The target is a type II toxin-antitoxin system RelE/ParE family toxin from Rhodobacterales: MVRHNVLTDEFIKVADGAYCEVWFSKKVLKVFKKAPRKNQARTFKILDHLSKFGSDDLHEQQYKAEERLLNSAGKYVMVYATKADQLRVYGCWAGGCPSKFICAEAAIKKTKKADRTKLERAAKCLGE

The starting design was a 77-residue minibinder: QNSSEKSLRKTLEFMMELVDDGDEDNEDDKELVDIFADFIKRDPFHRKVLKEVLSSMPPSELSRARAIFLKILEDDQ

Computed backbone of the complex, before any changes:
Amino acid sequence: MVRHNVLTDEFIKVADGAYCEVWFSKKVLKVFKKAPRKNQARTFKILDHLSKFGSDDLHEQQYKAEERLLNSAGKYVMVYATKADQLRVYGCWAGGCPSKFICAEAAIKKTKKADRTKLERAAKCLGE
Amino acid sequence: QNSSEKSLRKTLEFMMELVDDGDEDNEDDKELVDIFADFIKRDPFHRKVLKEVLSSMPPSELSRARAIFLKILEDDQ
């Protein structure tokens, strides 16, 4: 896996505000397209806000820290989720100028508990 | 430049697919259009690439989204 080349080849930038960029993997795109329109709109509203203002004004019902997990470089990173009814988009922060919220996994779930396998995959996407 | 443009083309095509599936009477679809309009209007490079995507597409492909995004570009003039 090539570090920044993987980002541009496997991800697309879906939000670009003064605070950060937001990037979706191909997997996220596929799950997102299956979600109800209401959930898609709410998720984009959350991510647009995040890109412009960061997370300070987002409620835990919209954006929440899930679990700190190992990335591919062996460093612990926090995995966050956006939440719009059943739709979850799982992302991790990457540094740089600007900072980036990199979303590698998504789920349409029917339980309250986060899918640990997807959380682990989200943490590992930027380890190299 | 070319890999950044390639990624942006995919983003815009994705946005067009979402909008094309939508219903203009639906408030959530209107919200998506507003968010995508802001994304396009904020950066001249985004507008440039959108023009190229629209010119390279057959007129019948994603016709609803095409009309919406052409209007976004027109309003920004």
């Amino acid at each position: 896996m090539v570090r920044h080349n993987v980002l541009t080849d496997e991800f697309i930038k879906v939000a670009d505000g003064a605070y950060c960029e937001v990037w979706f993997s191909k997997k996220v795109l596929k799950v997102f397209k299956k979600a109800p329109r209401k959930n898609q709109a709410r998720t984009f509203k959350i991510l647009d806000h995040l890109s412009k203002f960061g997370s300070d004004d987002l409620h835990e019902q919209q954006y929440k820290a899930e679990e700190r997990l190992l990335n591919s470089a062996g460093k612990y990173v926090m995995v966050y989720a956006t939440k719009a009814d059943q739709l979850r988009v799982y992302g991790c922060w990457a540094g740089g100028c600007p900072s980036k919220f990199i979303c590698a996994e998504a789920a349409i779930k029917k339980t309250k508990k986060a899918d640990r396998t997807k959380l682990e995959r989200a943490a590992k996407c930027l380890g190299e | 430049q070319n890999s950044s443009e390639k990624s942006l083309r995919k983003t815009l095509e994705f946005m067009m697919e979402l909008v094309d599936d939508g219903d203009e009477d639906n408030e959530d679809d209107k919200e998506l259009v507003d968010i995508f309009a802001d994304f396009i209007k904020r950066d001249p490079f985004h507008r440039k690439v959108l023009k190229e995507v629209l010119s390279s597409m057959p007129p019948s492909e994603l016709s609803r989204a095409r009309a919406i995004f052409l209007k976004i570009l027109e309003d920004d003039q």

The site combined a strand region running from target F11 to D16 with a helical surface bearing the hydrophobic L29, F32, A41 and F44. Charged target residues, including K26, K33, R37, K45, D48 and K52, lay around them, and the binder's first two helices covered this area. All structures and outcomes here are computer predictions of binding, with nothing measured.

The first design changed D to A at position 21, in the binder's first helix, where the aspartate only grazed target R37. Predicted binding was essentially unchanged, and the starting sequence remained the working design. Alanine grazed R37 too, suggesting that the acid had contributed little.

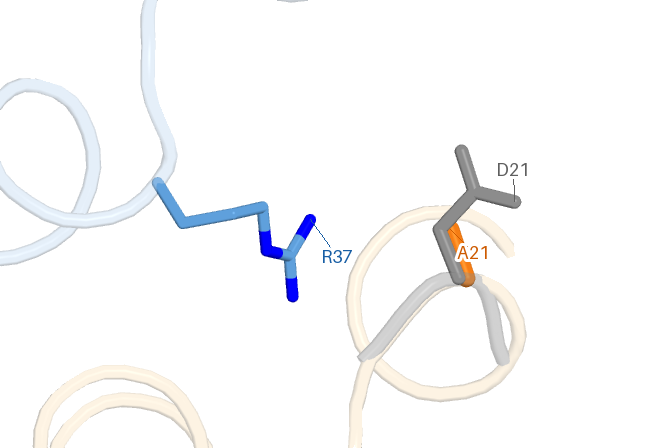
D to A at position 21 near target R37, with the old side chain gray, the new one orange and target residues blue. Each close-up shows one of several predicted models, with close polar atoms joined by dashes; the text follows the consensus of the predictions, so the two can differ.

Next came S to Q at position 7, in the same helix, where serine hydrogen-bonded to the backbone of target F11. The modelled interface improved, and the mutation was kept. Glutamine preserved that bond, added one to target T8's backbone and rested against target W23, probably thanks to its longer reach.

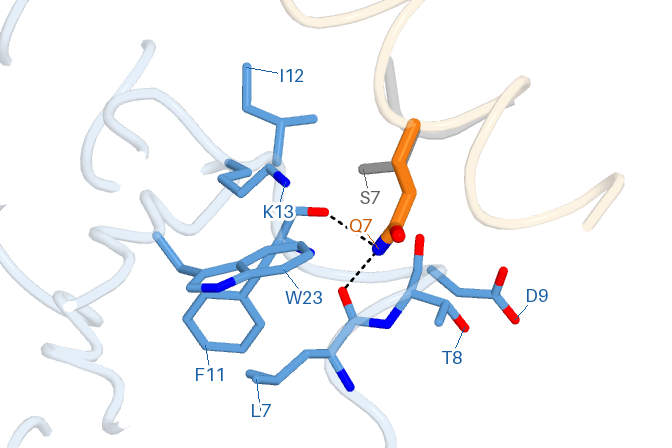
S to Q at position 7, with target T8, F11 and W23.

F to Y at position 14 altered a first-helix ring nestled among target I12, L29, F32, K33 and F44. Predicted binding was reduced. Tyrosine hydrogen-bonded to the backbone of L29 but lost F32, K33 and F44. Accommodating a hydroxyl in this largely hydrophobic pocket apparently cost more than the bond repaid.

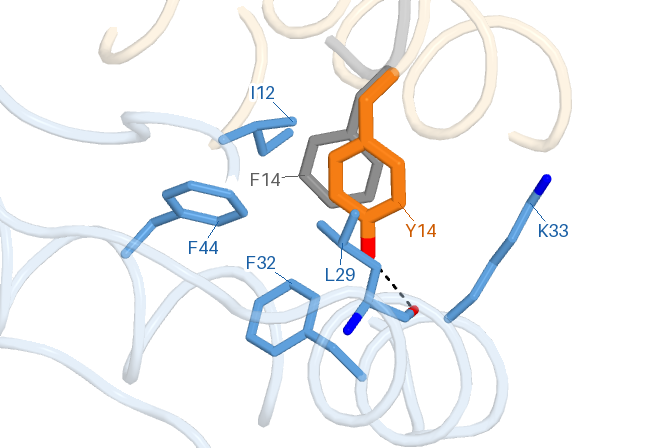
F to Y at position 14, among target I12, L29, F32, K33 and F44.

In the second helix, F to Y at position 39 changed a ring lying against target A15 and D16. The modelled interface deteriorated. Tyrosine left A15 and only brushed D16, so the hydroxyl may have kept the ring from settling against the strand.

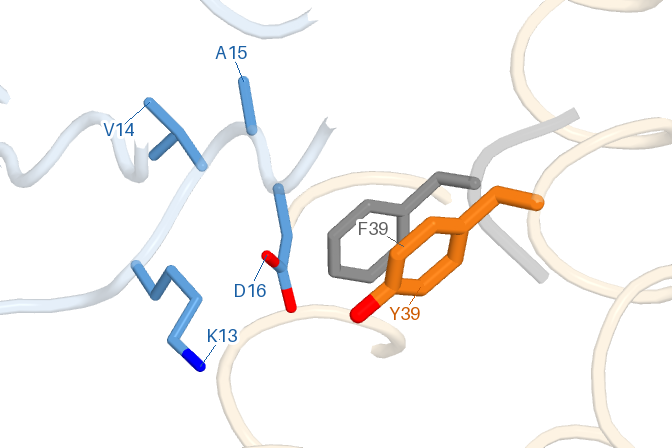
F to Y at position 39, beside target A15 and D16.

Another design paired F to Y at position 39 with L to H at position 18, where leucine made a backbone hydrogen bond with target R37. Predicted binding was sharply reduced. Histidine kept that bond, touched target F32 and hydrogen-bonded to target Q40, but binder F14 lost target I12 and K33. Since tyrosine alone had cost less, histidine probably added harm, perhaps by unsettling the nearby hydrophobic packing.

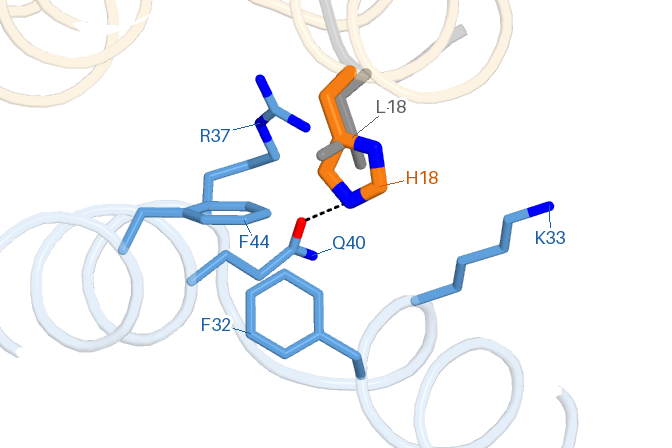
L to H at position 18, with target F32, R37 and Q40.

T to D at position 11 came with D to N at position 43. The threonine hydrogen-bonded to target K13's backbone, while the loop aspartate sat near the like-charged target D16. The modelled interface deteriorated badly. D11 retained the bond and N43 removed the repulsion, yet binder F14 lost target F32 and F44. A charge beside that pocket may be unwelcome, though neither mutation was tested alone.

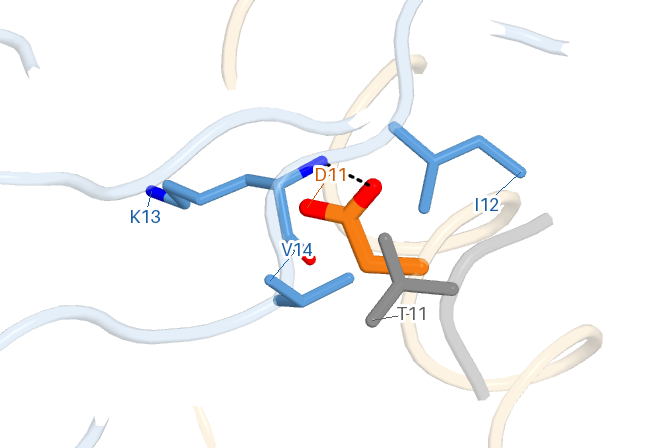
T to D at position 11, against target I12, K13 and V14.

The next design combined E to P at position 17, L to M at 18, G to A at 22 and L to F at 32. Binder E17 had formed a salt bridge with target K33, L18 and G22 had met target R37, and L32 had packed against target R37, A41 and F44. Predicted binding was greatly reduced, and the binder could not be placed reliably. Proline, which disrupts helices, is a plausible but unproven culprit.

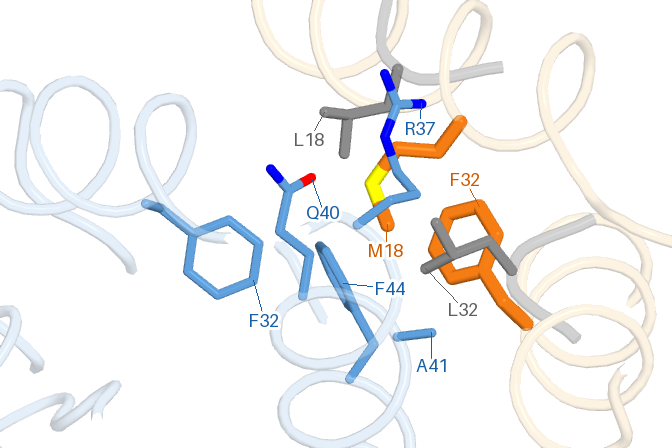
L to M at position 18 and L to F at 32, near target F32, R37 and F44.

D to A at position 38 removed a second-helix acid that paired with target K52 but also lay near target D48. The modelled interface deteriorated severely. Alanine made no lasting contact, and binder D21, D28 and D29 lost contacts with target R37 or K38. The salt bridge seems to have outweighed the repulsion and helped position the helix.

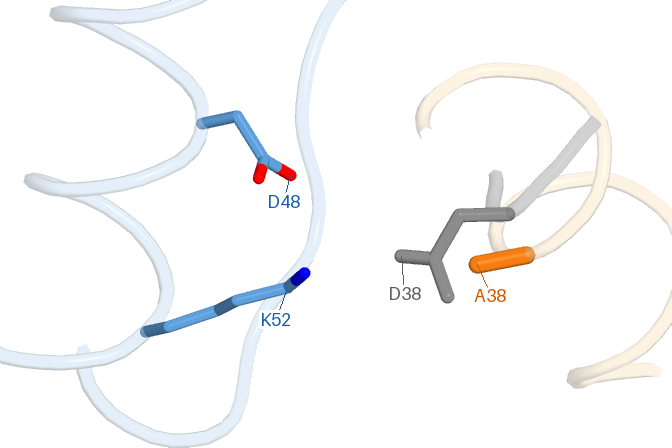
D to A at position 38, facing target D48 and K52.

K to E at position 10 was tried with D to S at position 29. The lysine lay against target I12, and the aspartate formed a salt bridge with target R37. Predicted binding improved, and both mutations entered the working design. E10 kept I12 and gained a salt bridge with target K26, while S29 merely skimmed R37. The charge reversal is the likelier explanation, although it was not isolated.

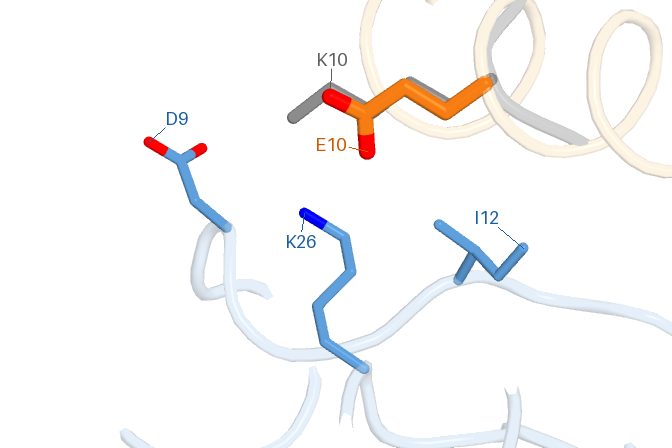
K to E at position 10, with target I12 and K26.

Q to V at position 7 accompanied G to E at position 22. Glutamine was now hydrogen-bonding to the target backbone at V6, L7, T8 and F11, and the loop glycine hardly reached target R37. The modelled interface deteriorated. Valine packed against target T8, I12 and W23, while E22 found no stable partner. Losing glutamine's hydrogen bonds probably mattered, though replacing a flexible glycine might also have hurt.

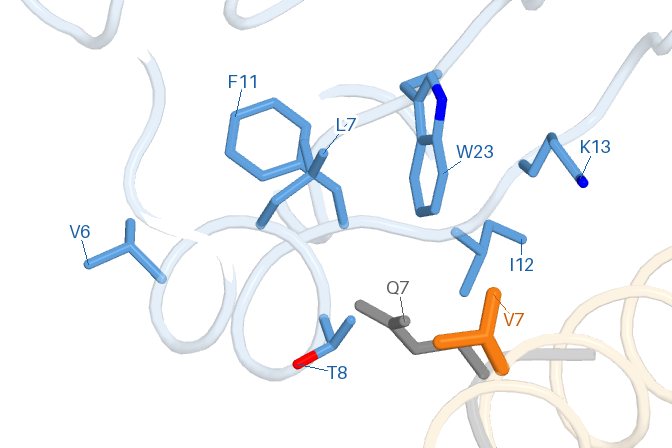
Q to V at position 7, with target T8, F11, I12 and W23.

Then came T to M at position 11, D to E at 21, N to E at 26 and R to A at 42. Binder T11 and R42 had hydrogen-bonded to the backbones of target K13 and D16, respectively, while D21 and N26 bordered target R37. Predicted binding was reduced. Methionine spread along target K13 to D16, and E21 and E26 touched target R37 and K38, but A42 lost contact. The binder shifted and its Q7 lost hydrogen bonds, suggesting that the new packing came at the expense of existing anchors.

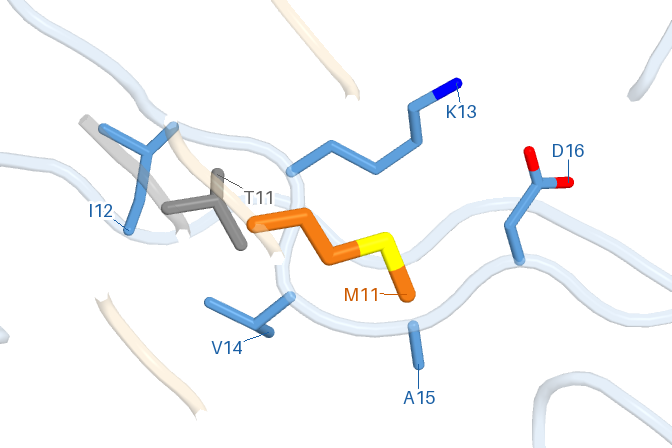
T to M at position 11, along target K13 to D16.

D to A at position 21 was revisited in the current working design, where this residue made a backbone hydrogen bond with target R37. Predicted binding was again about the same, and the mutation was not kept. Alanine preserved the bond, which apparently did not need the acid.

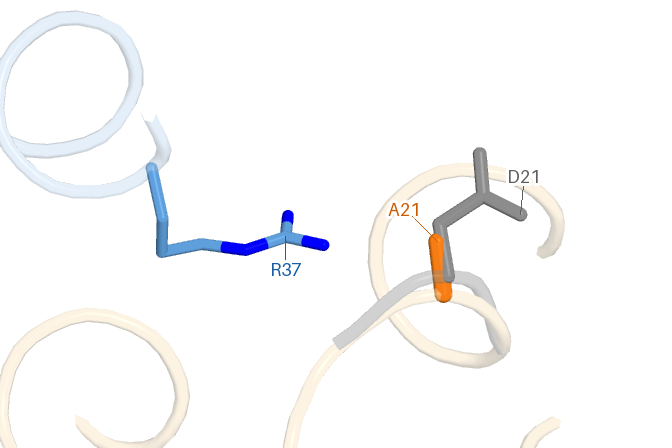
D to A at position 21, beside target R37.

Another design made K to T at position 6, E to Y at 10, D to Y at 21 and E to Y at 31. Binder K6, E10 and E31 had formed salt bridges with target D9, K26 and K45, respectively, and D21 had bonded to target R37. The modelled interface deteriorated sharply. T6 lost contact, and the tyrosines simply leaned on target I12, R37 and K45. Their packing probably could not replace the combined charge pairing.

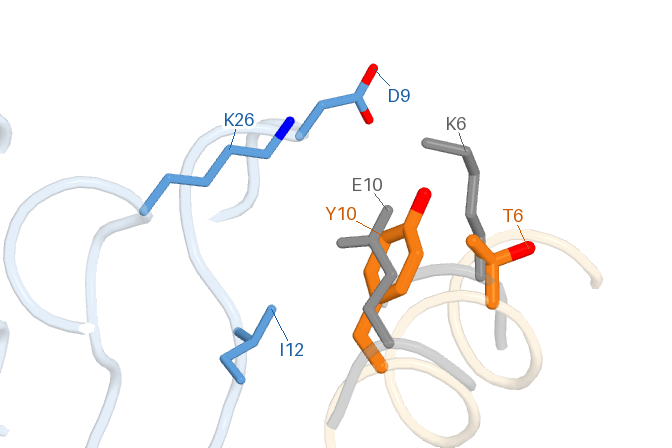
E to Y at position 10 and K to T at 6, with target D9, I12 and K26.

S to E at position 4 was combined with D to A at 21, N to D at 26 and E to I at 31. Binder S4 had no regular partner, D21 and N26 bordered target R37, and E31 paired with target K45. Predicted binding improved, making this the working design. Contacts at positions 4, 21 and 26 stayed the same, while I31 packed against target A41 and K45. Isoleucine may have extended the hydrophobic face, though the gain belongs to the whole set.

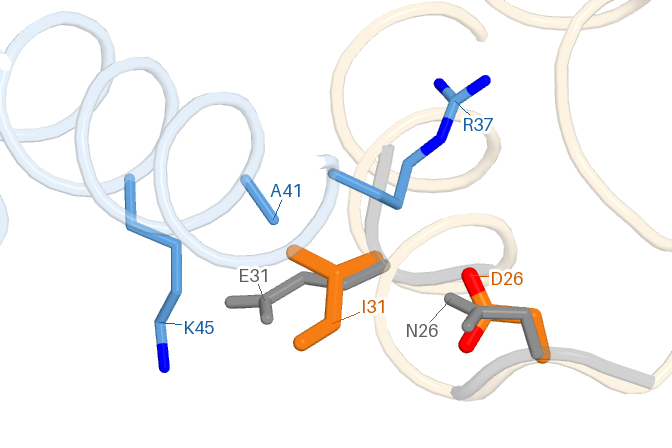
E to I at position 31 and N to D at 26, with target R37, A41 and K45.

T to M at position 11 returned alongside E to Q at 17, S to W at 29 and I to Y at 35. Binder T11 had bonded to target K13, E17 had paired with target K33, S29 had skimmed target R37, and I35 had packed against target F44, K45 and D48. Predicted binding was heavily reduced. M11 and Y35 both reached target V14 and F44, W29 lay on R37, and Q17 replaced the salt bridge with a hydrogen bond. Binder Q7, F14 and L18 all lost contacts, hinting at crowding.

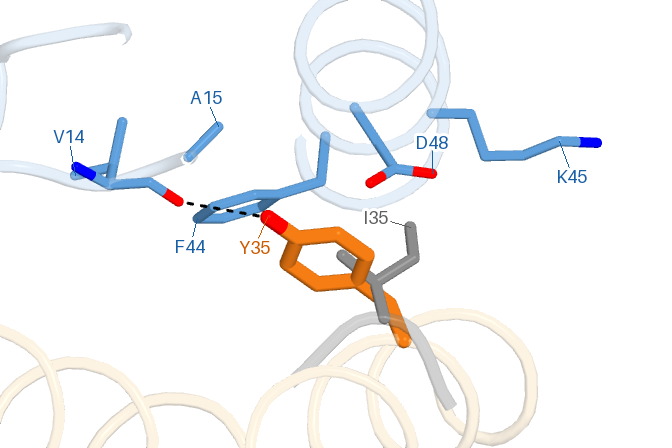
I to Y at position 35, with target V14, F44, K45 and D48.

F to T at position 14 was paired with D to F at position 28. The phenylalanine filled the pocket beside target F32 and F44, while the aspartate rested on target R37, K38 and A41. The modelled interface deteriorated. F28 kept the same partners, but T14 reached only target I12, probably leaving the pocket underfilled.

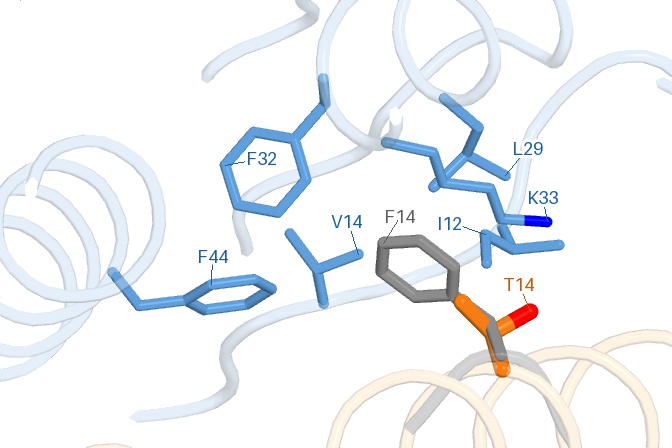
F to T at position 14, among target I12, L29, F32, K33 and F44.

The best design overall, with predicted binding greatly improved over the start and a confidently modelled interface, carried E4, Q7, E10, A21, D26, S29 and I31: QNSEEKQLRETLEFMMELVDAGDEDDEDSKILVDIFADFIKRDPFHRKVLKEVLSSMPPSELSRARAIFLKILEDDQ

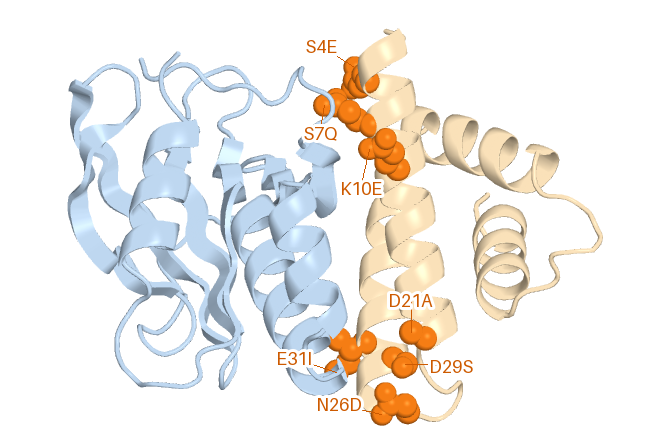
The final complex, with the target pale blue, the binder pale orange and side chains that differ from the start as orange spheres.

The predictions favor a closely fitted hydrophobic center. On the binder, that means phenylalanine at 14 in the pocket formed by target I12, L29, F32 and F44, and phenylalanine at 39 against the strand around target A15. Binder L18, I31, L32, I35 and F36 complete the cover over target F32, A41 and F44.

Around that center, they favor polar side chains that reach the target backbone, most clearly glutamine at binder position 7, with T11 and R42 also retained. Acids suit the target's lysines: binder D38 with K52 has the strongest support, while E10 with K26 and E17 with K33 rest on combined mutations. Binder position 21 appears to need no charge.

The predictions argue against adding a hydroxyl to the ring at binder position 14 or 39, or removing the acid at 38. Less certainly, they discourage shrinking position 14, placing proline in the first helix, and adding charge or bulk at position 11.